Reshaping a minibinder against a bacterial cyclophilin TM1367-like protein

The target was a bacterial cyclophilin TM1367-like domain-containing protein, possibly a single domain of it: MPTPIRIVIKNLTLRAELNDSETAQAIASALPIESKANWWGDEIYFSTSVACDPAADARAEFEVGELGYWPPANAFCIFYGPTPISNGGKPKMANRGNPIGWVSDDTEKLHKLNKAATVRVELDQPEEEVSDGDC

The starting design was a 70-residue minibinder: QFSEELYAFAFPVINHILEKNESGSITADEAFEEFKKRFERYGKEFGILSDEELRELFKRVVDDNGFILQ

Structure prediction before any mutation:
């Protein structure tokens, strides 16, 4: 059901899961994704090639550890604390976005990152890892 | 002036437009038209902005962040 992924930023690898939503599955089909990370308070976001409109369950407020997709910039969003417009300490987008999943690991690791990095997202494949020509 | 929320909307949209077109030269007018299209589709909750107001927002974001346009 959930799609296991890993999110790689510099030396940090976070395990996460994409949910079964149409948006999340469109993202899963587009993996791997590599993009320039942007920071906005305790949010990391980056552009994708995935285009989806707001879902029926789109919302502006998210939870620490939640993943979102923001249609206006085709953005994958990782929330690990308040953003500059947060009211009650919960992460908040500029307007509504689609919930797409959750980080499985402790998000405190994200507070330790030096900014200005590339982010990569890929399927978390527990079976065979391919190394140079190995099948 | 522009609210914090409106600026928070505009920056990632403009950044995305410019990243998406990195392989080709995009003119300021072309980037603005795409920004306007996305604002009209996704940004209506910020109210109705005139073309002049949208251009002013676009230019402010571009200037503040040192974006390169043709």
């Amino acid at each position: 059901m959930p799609t296991p992924i890993r999110i790689v930023i510099k030396n940090l690898t976070l395990r996460a899961e994409l949910n079964d939503s149409e948006t999340a599955q469109a993202i899963a089909s587009a993996l791997p994704i590599e993009s320039k990370a942007n920071w906005w308070g305790d949010e990391i976001y980056f552009s994708t090639s995935v285009a989806c409109d707001p879902a029926a369950d789109a919302r502006a407020e998210f939870e620490v550890g939640e993943l979102g997709y923001w249609p206006p910039a085709n953005a994958f969003c990782i929330f690990y604390g308040p953003t500059p417009i947060s009211n009650g300490g919960k992460p908040k987008m500029a307007n509504r976005g689609n919930p797409i999943g959750w980080v499985s690991d402790d998000t405190e690791k994200l507070h330790k990152l030096n900014k200005a990095a590339t982010v990569r997202v890929e399927l978390d494949q527990p079976e065979e890892e391919v190394s140079d020509g190995d099948c | 002036q522009f609210s914090e929320e409106l600026y928070a909307f505009a920056f990632p949209v403009i950044n995305h437009i410019l990243e998406k077109n990195e392989s080709g030269s995009i003119t300021a007018d072309e980037a603005f038209e795409e920004f306007k299209k996305r604002f009209e589709r996704y940004g209506k909750e910020f109210g109705i902005l005139s073309d002049e107001e949208l251009r002013e927002l676009f230019k402010r974001v571009v200037d503040d962040n040192g974006f390169i346009l043709q």

All structures and binding changes here were computed rather than measured, and reflect how a model judged each variant's interface.

Trial 1. The starting design was the reference for E4G+E19R+Y42R+F46I. On binder helix 1, E4 rested on target I85 and E19 grazed K36 and S47. On helix 2, F46 touched target N95, while Y42 lay against P54, P71 and P72 and hydrogen-bonded to D53 and N95. The variant's predicted hold was far weaker. R42 salt-bridged target D53 but left P71, G4 lost I85, and I46 moved to A94. Arginine may have replaced poorly a ring suited to stacking on prolines.

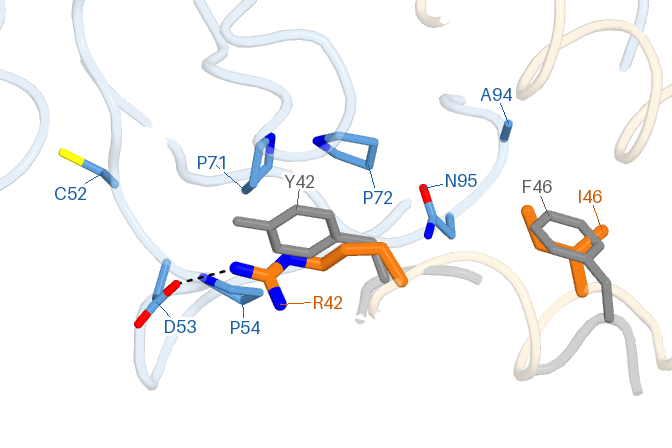
Y42R and F46I near target D53, P71, P72 and N95, with old side chains gray, new ones orange and target residues blue. These views use one predicted model apiece and draw its polar contacts as dashes; the discussion ignores those that don't recur across predictions.

Trial 2. In E4D+F9P+E19S+E45G, the binder's F9 had packed against target W70 and P72, and its E45 against N95. The predicted effect on binding was strongly unfavorable. No reliable binding arrangement emerged, so new contacts could not be read. Proline and glycine both tend to destabilize helices, which may have contributed.

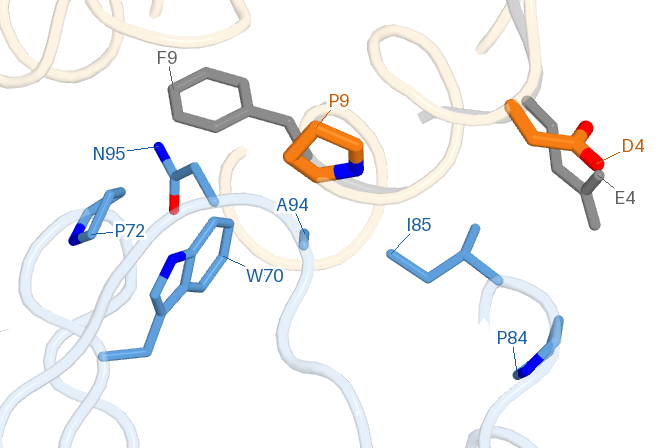
F9P and E4D with target W70, P72 and I85.

Trial 3. E4R+E5D+F9L+E19Y again replaced the binder's F9, along with E5, which brushed target I85 and A94. This binder was predicted to engage much less tightly than the reference. L9 kept target W70 but lost P72, and R4 left I85. Leucine perhaps lacked the breadth to span the tryptophan and proline.

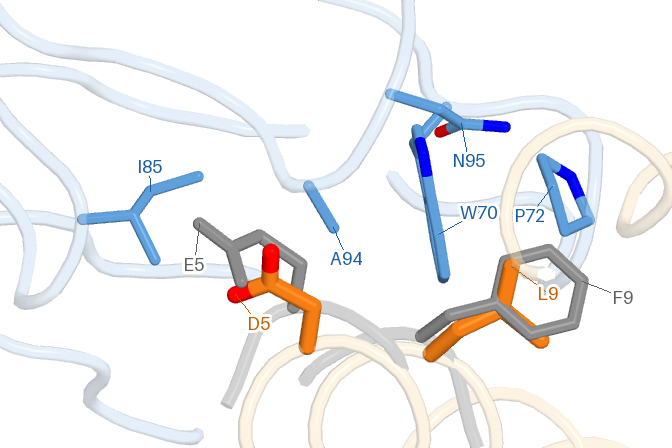
F9L and E5D near target W70, P72 and I85.

Trial 4. Next came F9L+R38E+F46W. The binder's R38, on helix 2, had hydrogen-bonded to target N74 and the P72 backbone. For predicted binding, the combination was very harmful. The model could not place the binder with confidence. Glutamate cannot donate a hydrogen bond to a backbone carbonyl, although its share of the loss was unclear.

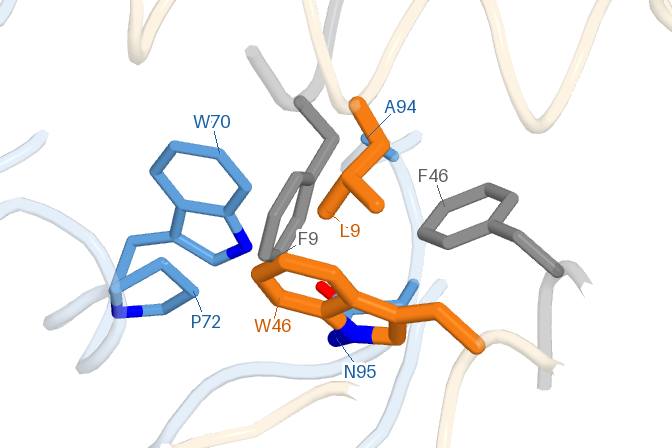
F9L and F46W with target W70, P72 and N95.

Trial 5. V13I+E19R+F46L included the binder's V13, which sat against target W70 and P72. The modelled grip was much weaker. I13 preserved that packing, but R19 pressed against the like-charged target K36, and L46 gave up N95. Repulsion and lost packing were both plausible causes.

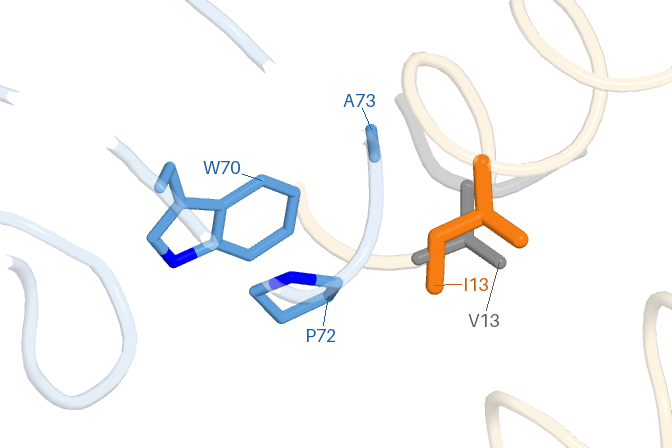
V13I beside target W70, P72 and A73.

Trial 6. E5K+P12S+E19H+Y42R altered the binder's P12, which rested on target Y45 and W70, as well as Y42 at the target's prolines. The computed effect on binding was heavily unfavorable. The binder's position became uncertain, possibly because polar side chains had replaced packing residues on both helices.

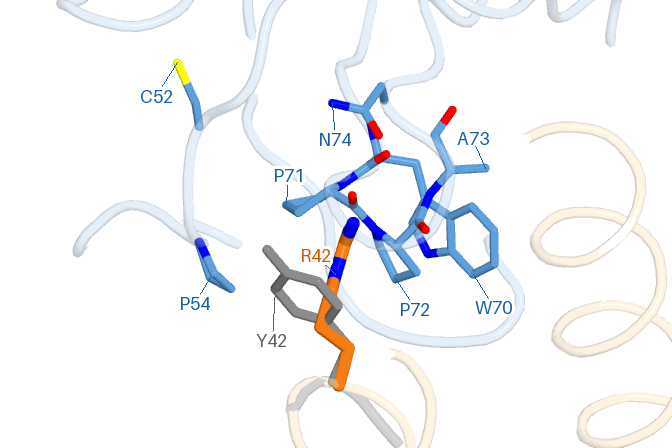
Y42R near target P54, P71 and P72, with the variant laid onto the earlier design's pose.

Trial 7. In E4N+H16Y+E19T+R38M, the binder's H16 had hydrogen-bonded to target S47, N74 and the A73 backbone. The variant was expected to bind far less tightly than the reference. Y16 packed there but hydrogen-bonded only to N74, while M38 merely grazed target P72. Methionine's inability to replace arginine's hydrogen bonds may have contributed.

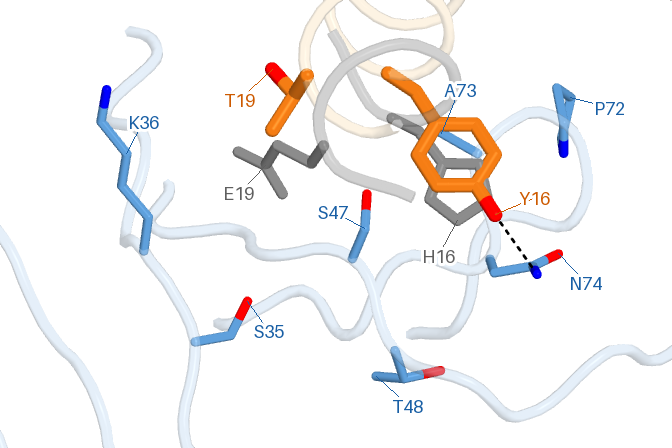
H16Y and E19T near target K36, S47, A73 and N74.

Trial 8. E5N+F9V+H16F replaced the binder's ring on target W70 and P72 together with its histidine at S47. The changes were very damaging to predicted binding. V9 no longer reached target P72, and F16 packed against S47, A73 and N74 without hydrogen bonding. A shorter side chain at 9 and a nonpolar one at 16 probably each cost something.

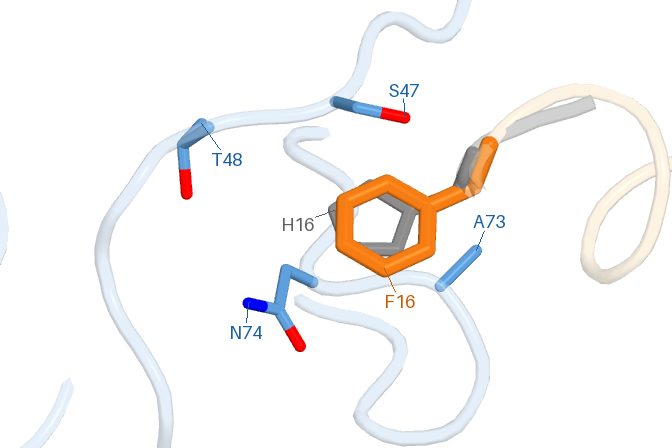
H16F against target S47, A73 and N74.

Trial 9. In F11Y+H16F+R41Q, the binder's F11 had skimmed target Y45, and its R41 had salt-bridged D53. The predicted hold was weaker. Neither Y11 nor Q41 kept a steady contact, and F16 again only packed. The binder's R38 and Y42 also lost hydrogen bonds to target N74 and D53, suggesting a loosened polar network.

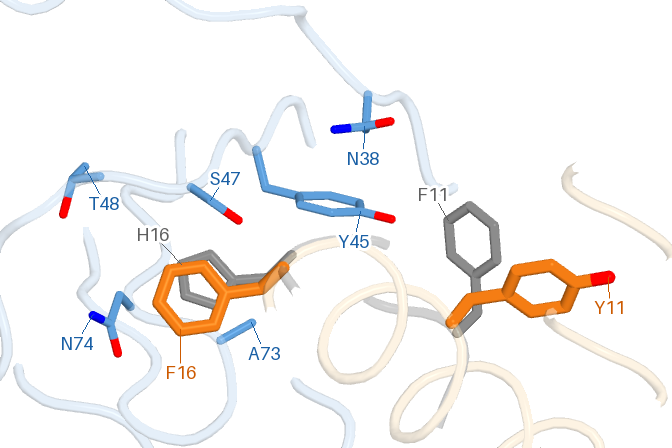
H16F and F11Y near target Y45, S47 and N74.

Trial 10. E19Y+R38M+Y42T replaced both helix 2 residues that met target P72. The modelled effect on binding was sharply unfavorable. The binder shifted, putting M38 on target I85 and T42 on P84, and breaking H16's hydrogen bonds. This suggested that R38 and Y42 together helped set its orientation.

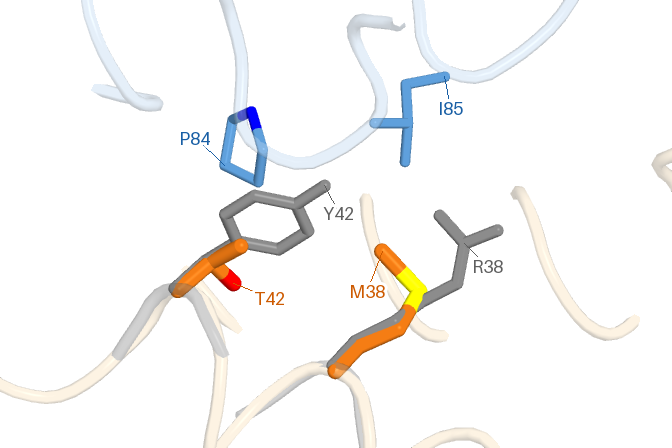
Y42T and R38M near target P84 and I85, with the old binder laid onto the new pose.

Trial 11. L6A+P12L+E19Q lay entirely on helix 1, where L6 had no steady contact, P12 touched target Y45 and W70, and E19 brushed K36 and S47. This binder was predicted to engage more tightly than the reference, and replaced it. L12 extended the packing to target W40, the binder's F11 also reached W40, and Q19 hydrogen-bonded to N38. Leucine probably filled the aromatic patch better and suited a helix better than proline, though no change was tested alone. The gain came despite H16 losing its hydrogen bonds to target A73 and N74.

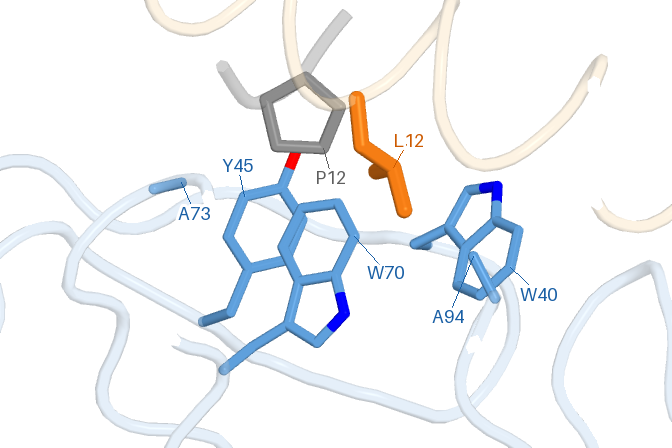
P12L among target W40, Y45 and W70.

Trial 12. E4P+N15R+D29E+K44D was built on that new reference. The binder's E4 rested on target I85 and N15 grazed N38 and Y45, while D29 and K44 made no lasting contact. For predicted binding the set was beneficial, and it became the reference. R15 hydrogen-bonded to target Y45 and the W39 backbone, D44 salt-bridged R96, and the binder's E45 gained a hydrogen bond to the R96 backbone. Arginine's reach and the new charge pairing were likely contributors, since P4 only skimmed I85 and E29 stayed clear.

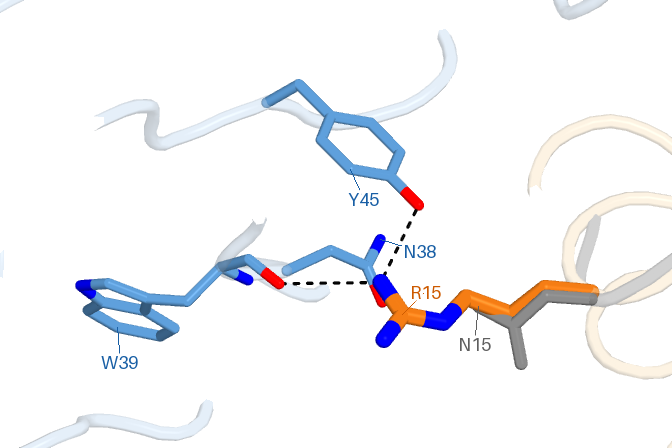
N15R beside target N38, W39 and Y45.

Trial 13. Before F9Y+Q19R+Y42N, the binder's F9 packed on target W70, P72 and now N95, Q19 hydrogen-bonded to N38, and Y42 covered the prolines. The variant's computed hold was far weaker. Y9 and R19 kept their predecessors' contacts, but N42 retained only target P72, and the binder's H16 lost S47. Removing the ring at 42 seemed the likeliest cause.

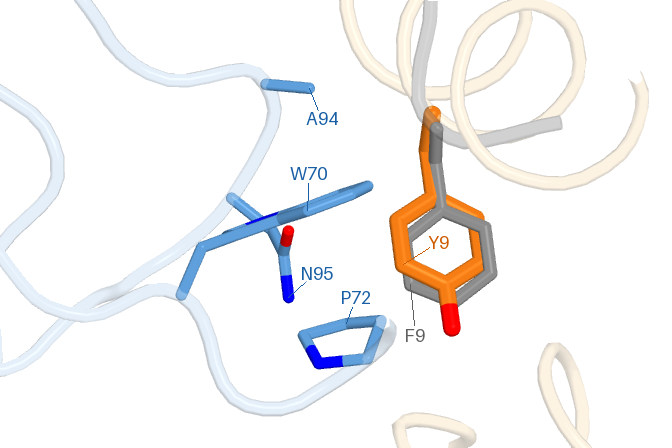
F9Y near target W70, P72 and N95.

Trial 14. F9R+R15Y+Y42I replaced those same binder rings, plus R15, which bonded to target W39 and Y45. The predicted effect on binding was strongly unfavorable. R9 left target P72, I42 left P54, and Y15 made only glancing contact. New hydrogen bonds from the binder's R9 and R41 apparently could not offset the lost packing and R15's bonds.

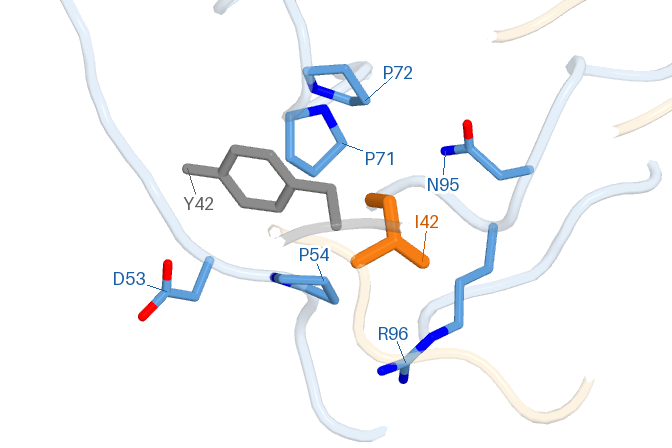
Y42I near target P54, P71, P72 and R96.

Trial 15. In E5K+F9L+R15F+R41M, the binder's E5 had by now been salt-bridging target K92, and its R41 still paired with D53. The variant was modelled as binding much less tightly than the reference. K5 put like charge beside target K92, M41 lost D53, L9 kept only W70, and F15 packed on N38 without hydrogen bonding. Any of these could have contributed.

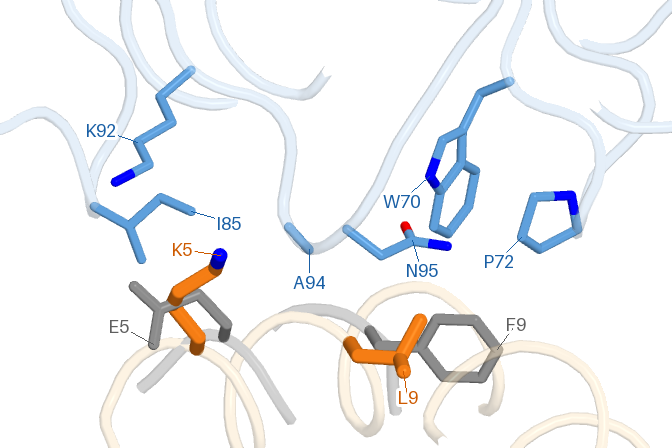
F9L and E5K near target W70, P72 and K92.

Trial 16. For A8I+Q19N+E45Y, the binder's A8 had nestled against target W40 and I85, while its E45 hydrogen-bonded to N95 and salt-bridged R96. The changes were very harmful to expected binding. Y45 on the binder offered only packing, the shorter N19 scarcely reached target N38, and I8 traded I85 for A94. Isoleucine may also have crowded helix 1, since the binder's F11 lost target W40 and R15 lost W39.

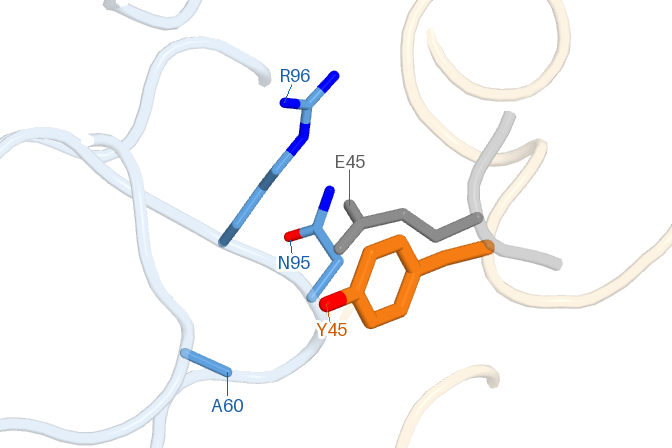
E45Y beside target N95 and R96.

Trial 17. L12K+R38K+Y42E+F46K put charges where binder residues had packed: L12 on the target's aromatic patch, Y42 on its prolines and F46 on N95. The predicted grip was much weaker. K12 kept its packing and salt-bridged target E43, and K38 preserved the bond to P72. However, E42 left P54 and P71, K46 lost contact, and the binder's D44 lost its bridge to target R96. Disruption along helix 2 probably outweighed the new charge pair.

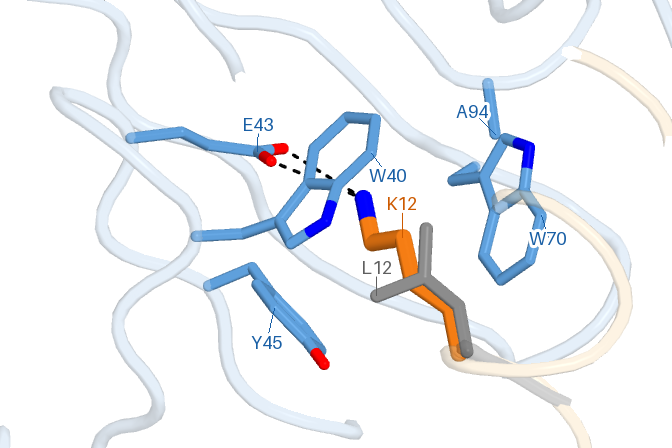
L12K among target W40, E43, Y45 and W70.

Trial 18. E5V+L12F+Q19E+R38M replaced the binder's L12 and its polar links to target K92, N38 and the P72 backbone. The computed effect on binding was heavily unfavorable. F12 extended the packing to target A94, but V5, E19 and M38 lost those links. The polar losses offered a plausible explanation, leaving phenylalanine's own effect unresolved.

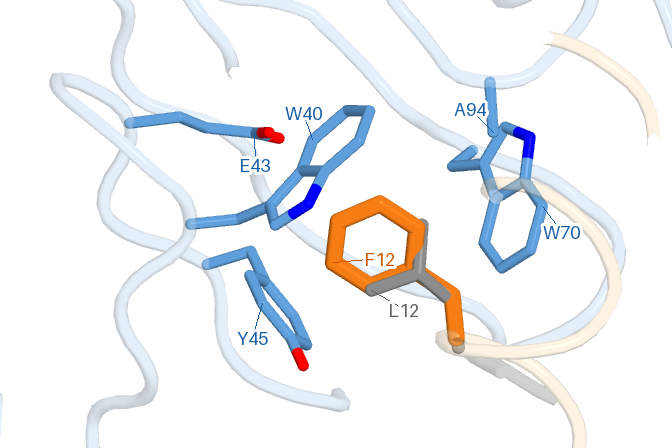
L12F among target W40, Y45, W70 and A94.

The best design came from trial 12 and carried E4P+L6A+P12L+N15R+E19Q+D29E+K44D. It was predicted to bind far better than the start, with a confidently modelled interface.

Its sequence was: QFSPEAYAFAFLVIRHILQKNESGSITAEEAFEEFKKRFERYGDEFGILSDEELRELFKRVVDDNGFILQ

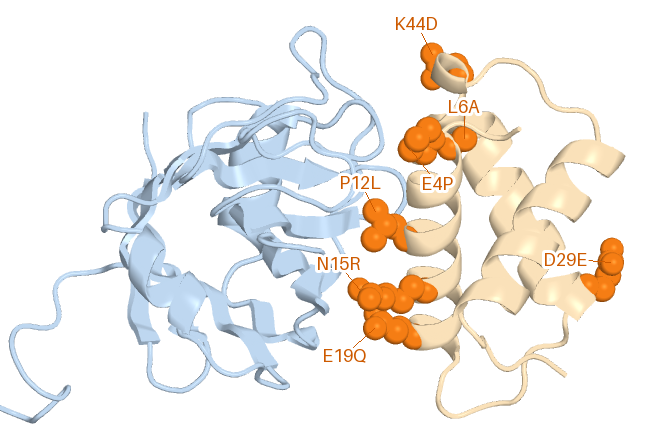
The final complex, with the target pale blue, the binder pale orange and side chains differing from the start as orange spheres.

Although changes always came in groups, the predictions favored a nonpolar core. Binder helix 1 offered a small A8 against target W40 and I85, an aromatic F9 across W70 and P72, and L12 among W40, Y45 and W70, flanked by F11 and V13. Helix 2 laid Y42's ring over target P54, P71 and P72, with F46 against N95.

Around that core, the predictions favored matched polar partners: binder R15 for target W39 and Y45, H16 for S47, Q19 for N38, and R38 for the P72 backbone. Acidic binder residues at 5, 22, 44 and 45 met target K92, K36 and R96, while R41 met D53. The modelled results argued against giving up the rings at 9, 42 or 46, placing positive charge against the target's lysines, or trading these polar links for nonpolar contact alone.